The target was the nuclease YbcO, or possibly a single domain of it. The site was a helical face bordered by loops, and the binder was a 122-residue nanobody, numbered sequentially along its chain rather than by an antibody scheme. All structures and binding outcomes were computational predictions, and none was measured.

Target sequence: MRQSKLTKAARGRECQVRIPGVCSGNPETTVLAHYRMAGTCGTGSKPHDLQGAWACSGCHDACDGRSKAVDRATARQYHAEGVMRTQALLISEGLVAA

Starting nanobody: QVQLVETGGGLVQAGGSLRLSCAASGNISSFNWMGWYRQAPGKQRELVAAIQKYGITLYADSVQGRFTISRDNAKNAVYLQMNSLTPEDTAVYFCNAMRISSGGSYEFYDYWGQGTQVTVSS

Structure prediction before any mutation:
């Protein structure tokens, strides 16, 4: 199985989700954490990597609902903002074209 | 200096609709994202909707399917169409614009409007 270009680009990158008290800040753990919206999943053939955020393991767990340190709504807010920052970086670095 | 001016707020009955507008003093294509946040009394400011300069949109769970964000480059404005409003949507709505630095450092700059009140009565 081949990883997408965007999944590979997350490796070693600074976390953009940055949930206080959850974020480790360890770039070694950073993955692309997909932000799923109702109505954008389940009808397409592949997930949209552009709707993902660079997230360290702590923030990734929170985004997936596996952290007790943050409520679900708060984690979703930080995740969405992480997507915004990540997309801006990807475009600025030339990894994603308009 | 970037200025963002919101219009379109007001009082509406539950089930009703409003359309918010955000006019920018600078060219909106210079921003990576524009969008709307809201803040109800005693609560943290929360993202409502955002639109990327190339058209990708992002919505909070609580508004997905009811709100639509759009942009009009000719009018240099961003809009939020709010349908099926409930009292839980009552808040001050702020226009936001974000851009990344164009230099060698990747710093994020946020710009905010003064806000417009939306009140949804039951």
């Amino acid at each position: 199985m081949r990883q997408s270009k965007l999944t590979k680009a997350a490796r070693g990158r600074e976390c953009q989700v940055r949930i206080p008290g959850v974020c480790s800040g360890n770039p070694e753990t950073t993955v692309l954490a997909h932000y799923r919206m109702a109505g954008t999943c389940g009808t397409g053939s592949k997930p949209h990597d552009l709707q993902g955020a660079w997230a360290c393991s702590g923030c990734h767990d929170a985004c997936d609902g596996r952290s007790k340190a943050v409520d679900r709504a708060t984690a979703r807010q930080y995740h969405a903002e992480g997507v915004m920052r990540t997309q801006a970086l990807l475009i600025s670095e030339g990894l994603v074209a308009a | 200096q970037v200025q963002l001016v919101e219009t379109g707020g007001g009082l509406v009955q539950a089930g009703g609709s409003l359309r918010l507008s955000c006019a920018a003093s600078g060219n909106i294509s210079s921003f990576n994202w524009m969008g709307w946040y809201r803040q109800a009394p005693g609560k943290q400011r929360e993202l409502v909707a955002a639109i990327q300069k190339y058209g990708i949109t992002l919505y909070a769970d609580s508004v997905q399917g009811r709100f639509t964000i759009s942009r009009d480059n000719a009018k240099n404005a961003v809009y939020l169409q709010m349908n099926s409003l409930t009292p839980e949507d009552t808040a001050v709505y702020f226009c936001n614009a974000m851009r990344i630095s164009s230099g060698g450092s990747y710093e994020f700059y946020d710009y905010w409007g003064q806000g417009t009140q939306v009140t949804v009565s039951s």

At the start, the nanobody's W33, L47, A50 and M98 surrounded target M84. CDR2 reached toward target Y35, M37, L50 and I91, while CDR3 lay across target R85, A88 and L89. Each variant was built on the working design, the best one up to that point.

With F108→R in place, the binder was predicted to fall far below the working design. This CDR3 phenylalanine had rested against target R85 and L89, and the variant could not be placed reliably on the target. A positive charge beside R85 was plausibly a poor substitute for a nonpolar ring.

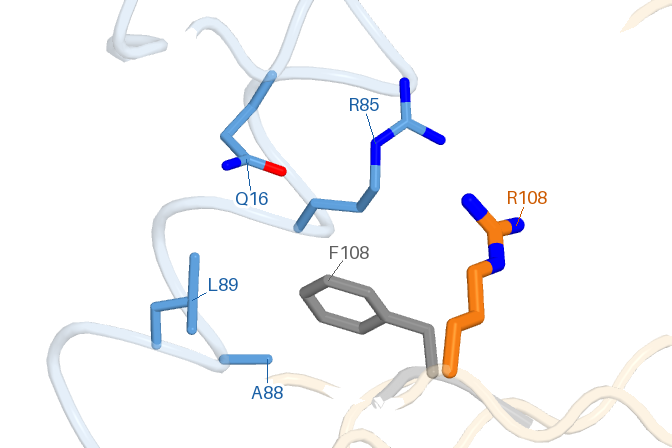
F108→R overlaid on the earlier pose near target Q16, R85, A88 and L89, with the old side chain gray, the new one orange and target residues blue. These views use one predicted model apiece and draw its polar contacts as dashes; the text counts only contacts that most of the models share.

Variant W33→Y + F108→Y was modelled as sharply affinity-lowering. In CDR1, W33 had covered target M84 and Q87 and hydrogen-bonded to the M84 backbone. No dependable binding geometry emerged, and this variant alone could not apportion the loss between the mutations.

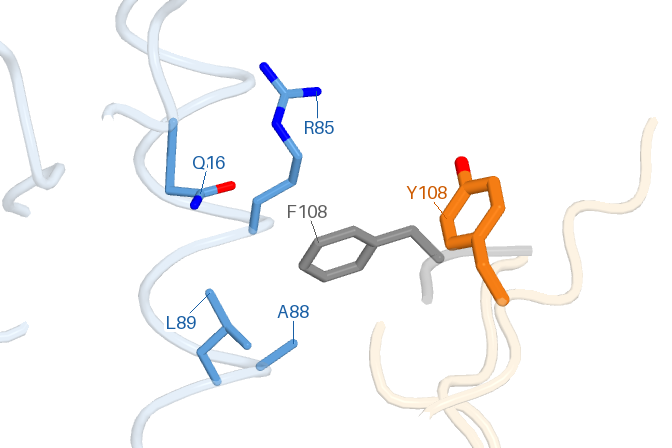
F108→Y overlaid on the earlier pose, with target Q16, R85, A88 and L89.

Applied by itself, F108→Y disfavored predicted binding. The tyrosine still touched target R85 and L89 and added a hydrogen bond to target Q16, but binder I100 lost touch with target S92. The extra bond brought no net benefit. The drop was milder than for the double mutant, suggesting that W33→Y had done harm of its own.

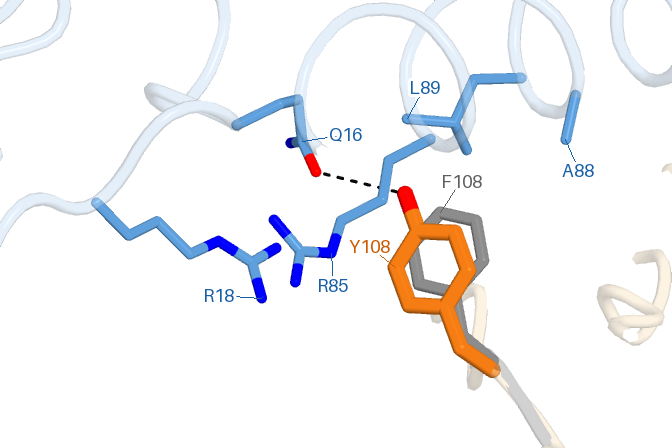
F108→Y with target Q16, R18, R85, A88 and L89.

The I100→Q + Y106→L mutant looked like a wash in the prediction. In CDR3, Q100 traded packing against target A88, L89 and S92 for a hydrogen bond to S92. L106 kept target L89, left S92 and E93, and reached target E14 and, through a backbone hydrogen bond, R18. Gains and losses may have cancelled, and neither mutation was kept.

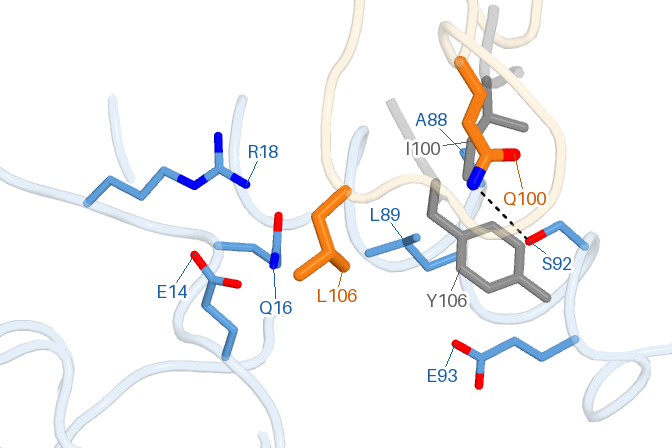
I100→Q + Y106→L with target E14, Q16, R18, A88, L89, S92 and E93.

With W33→E, the modelled binder appeared much weaker than the working design, and its position on the target was uncertain. Glutamate offers neither the broad ring that had covered target M84 and Q87 nor a side-chain donor for the M84 backbone. Losing both, while putting a charge against methionine, probably explained the result.

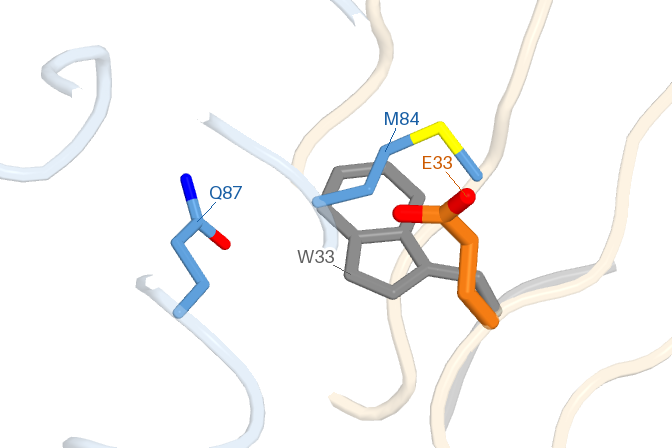
W33→E overlaid on the earlier pose, with target M84 and Q87.

Variant L58→Y was computed to lower affinity. The CDR2 leucine had nestled among target Y35, A80 and V83, and tyrosine kept Y35 and A80 but exchanged V83 for M84. Binder Q52 and Y59 lost their hydrogen bonds to target Q87 and Y35, respectively, and binder I56 left target L50. The larger ring seemed to push CDR2 out of place.

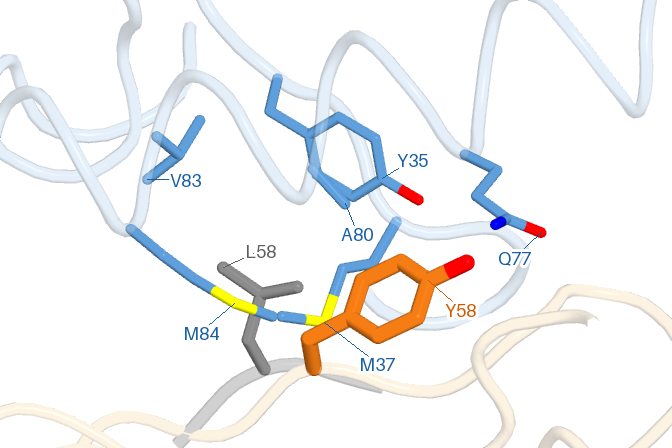
L58→Y with target Y35, M37, Q77, A80, V83 and M84.

Applied to the working design, Q52→S favored predicted binding and was carried forward. Serine preserved this CDR2 position's hydrogen bond to target Q87, while binder L47 gained packing against target Q77 and binder L58 against target M84. Making the bond with a shorter, less flexible side chain may have let the surfaces settle closer.

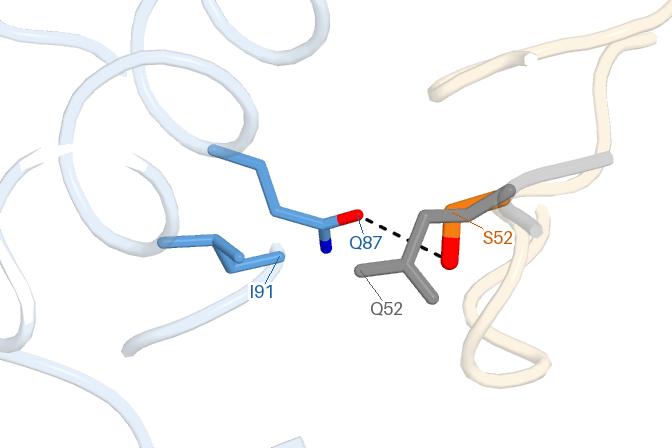
Q52→S with target Q87 and I91.

The S105→G mutant looked about level with the working design in the model and was not kept. Neither residue at this CDR3 position touched the target consistently. Binder K53 picked up target I91, and binder Y54 reached target V96 and A97, without evident benefit.

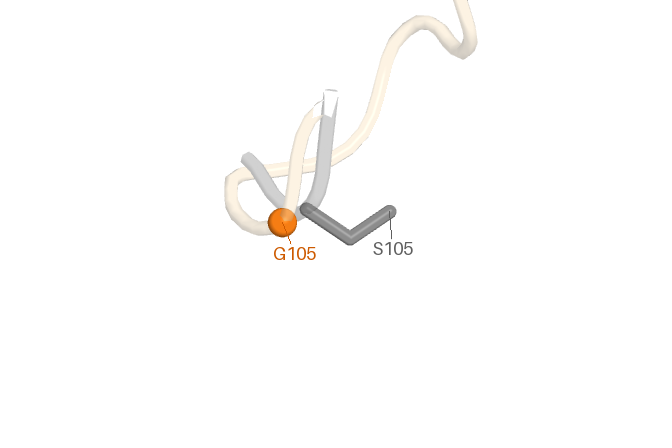
S105→G, with no target residue near enough to be drawn.

With T57→I + Y106→R in place, the binder was predicted to outbind the working design, and both mutations were adopted. In CDR2, T57 had made a backbone hydrogen bond to target Q51, whereas isoleucine only grazed Q51 and M37. R106 kept target L89 but gave up the tyrosine's packing against S92 and E93. These thinner contacts did not explain the gain. Attraction between arginine and the nearby acidic E93 was one possibility, but neither mutation was tested alone.

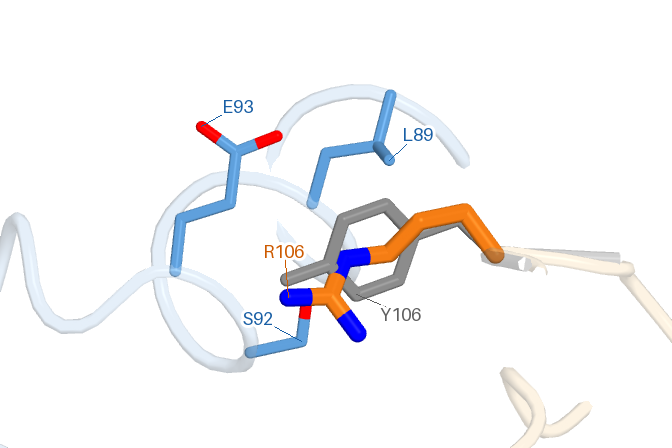
Y106→R with target L89, S92 and E93.

Variant L58→A + F108→L was predicted to lower affinity severely, and gave no trustworthy complex. Alanine removed most of a side chain lying against target Y35, A80, V83 and M84, while leucine replaced the ring over target R85 and L89. Lost nonpolar packing was a likely cause, though the two contributions could not be separated.

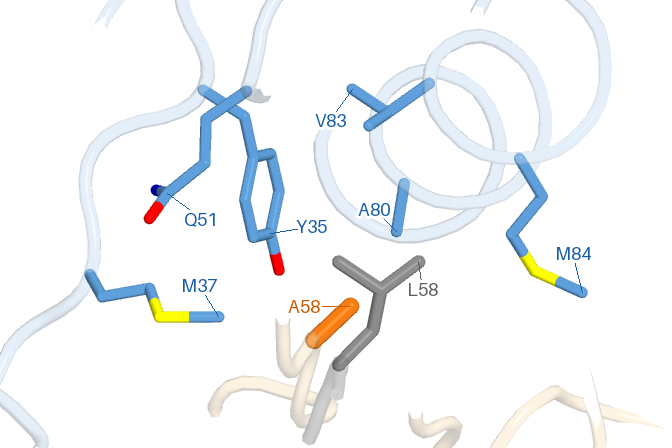
L58→A with target Y35, M37, Q51, A80, V83 and M84.

Applied to the working design, Y59→N was neutral for computed binding and was set aside. Asparagine retained both the backbone hydrogen bond to target Y35 and the contact with target M37. A bond made by the main chain can survive a change of side chain, which may explain the tolerance at this CDR2 position.

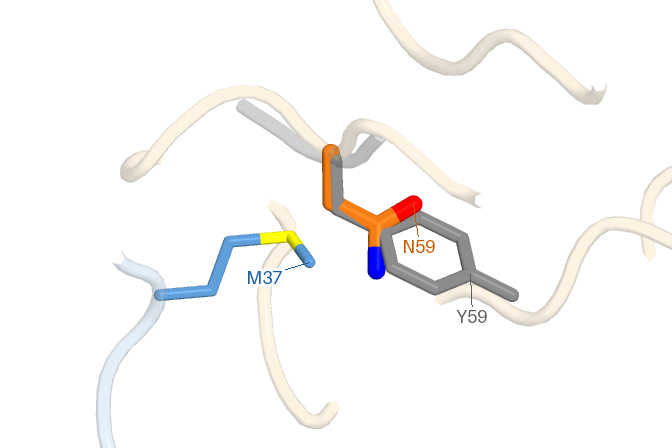
Y59→N with target M37.

The Y54→I mutant looked like an improvement in the prediction and became the working design. Tyrosine in this CDR2 position had touched target I91 and A98. Isoleucine held both and added target L50 and Q87, while binder K53 gained I91. The compact, branched side chain apparently fitted this largely nonpolar patch better than a flat ring.

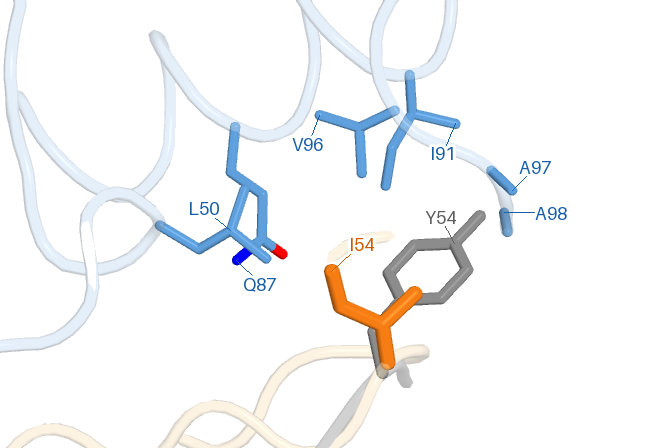
Y54→I with target L50, Q87, I91, V96, A97 and A98.

With Y59→F, the modelled binder appeared to match the working design, which stayed unchanged. The backbone bond to target Y35 and the contact with target M37 again persisted. Together with the asparagine variant, this suggested that neither the hydroxyl nor the ring was required.

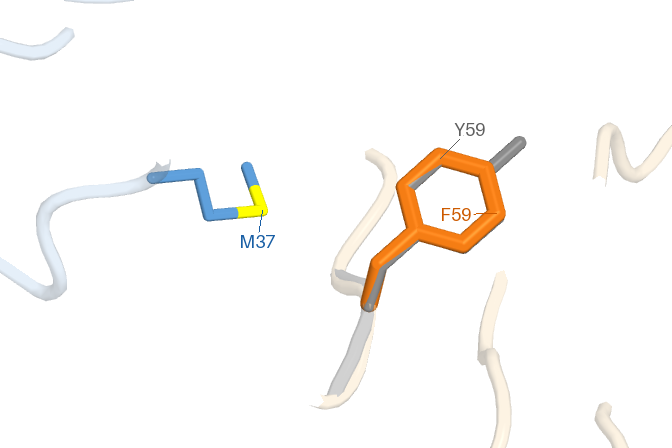
Y59→F with target M37.

Variant W33→L + I54→W was modelled as strongly affinity-lowering. L33 still touched target M84 but lost V83, Q87 and the hydrogen bond to the M84 backbone. W54 kept target I91 and A98 but shifted from L50 and Q87 toward V96 and A97. Binder Y37, L47 and K53 also lost packing. Either mutation could have been responsible, although the result agreed with the earlier losses on replacing W33.

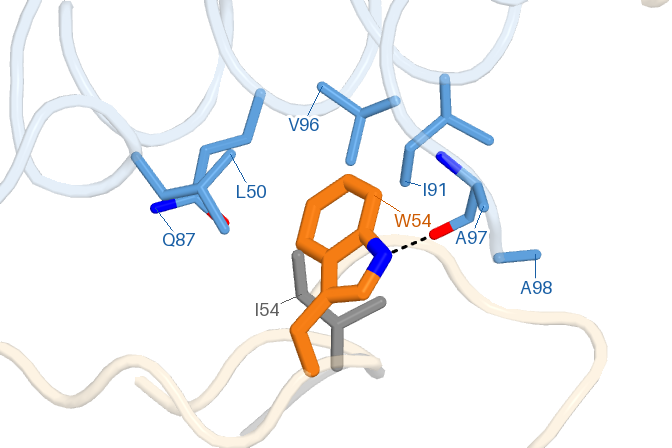
I54→W with target L50, Q87, I91, V96, A97 and A98.

Applied to this later working design, F108→Y left predicted binding about the same and was not kept. The ring stayed against target R85 and L89, now hydrogen-bonding to the R85 backbone rather than to Q16, while binder Y37 lost packing against target E81. The mutation had been unfavorable in the starting design, so its effect seemed to depend on the surrounding sequence.

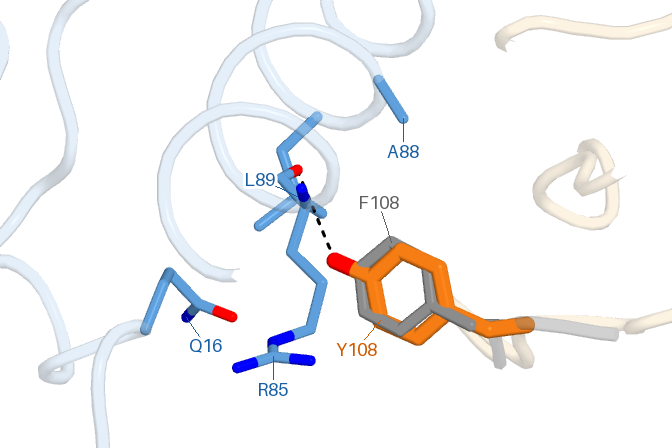
F108→Y with target Q16, R85, A88 and L89.

The F108→I mutant looked like an even trade in the model and was not adopted. Isoleucine lost target R85 and L89 and only brushed A88, but binder M98 gained target A88 and binder R106 gained packing against target E93. These CDR3 neighbors may have compensated, so an aromatic ring did not appear essential in this background.

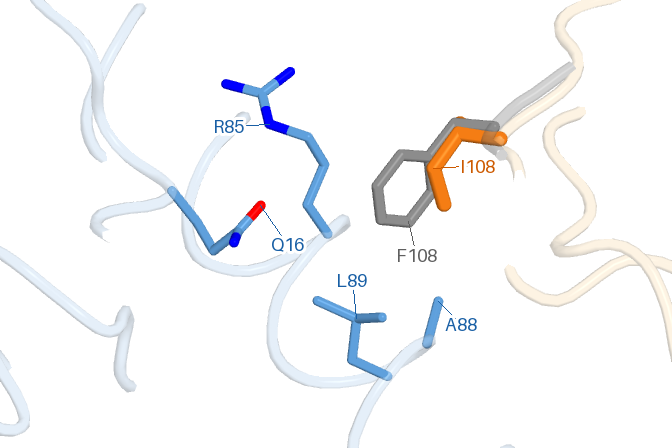
F108→I with target Q16, R85, A88 and L89.

The best design carried Q52→S + Y54→I + T57→I + Y106→R. It was predicted to bind far better than the starting nanobody, with a confidently modelled interface that included a salt bridge from binder R106 to target E93.

Final nanobody: QVQLVETGGGLVQAGGSLRLSCAASGNISSFNWMGWYRQAPGKQRELVAAISKIGIILYADSVQGRFTISRDNAKNAVYLQMNSLTPEDTAVYFCNAMRISSGGSREFYDYWGQGTQVTVSS

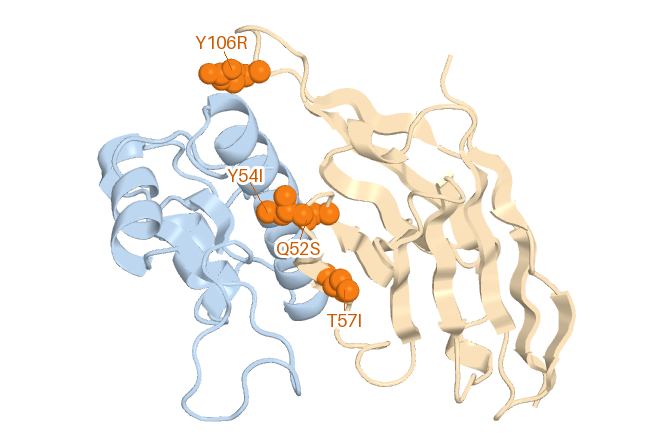
The whole final complex, with the target pale blue, the binder pale orange and side chains that differ from the start as orange spheres.

Overall, the predictions favored a nonpolar core around target M84, with tryptophan at binder position 33 covering it and bonding to its backbone. They favored leucine at binder 58 against target Y35, A80 and V83, a small serine at binder 52 to hydrogen-bond with target Q87, and isoleucine at binder 54 against target L50 and I91. Binder I57 and R106 were supported only as a pair. The framework bonds from binder Y37 to target E81 and binder D61 to target R76 were present at both start and finish, but were never tested.

Binder 108 suited an uncharged, largely nonpolar side chain near target R85 and L89, with nothing tried surpassing phenylalanine, while binder 59 and 105 tolerated the changes made. The predictions argued against replacing W33, putting arginine at 108 or enlarging L58 to tyrosine, and less directly against alanine at 58 or tryptophan at 54. An added hydrogen bond was not in itself enough to improve predicted binding.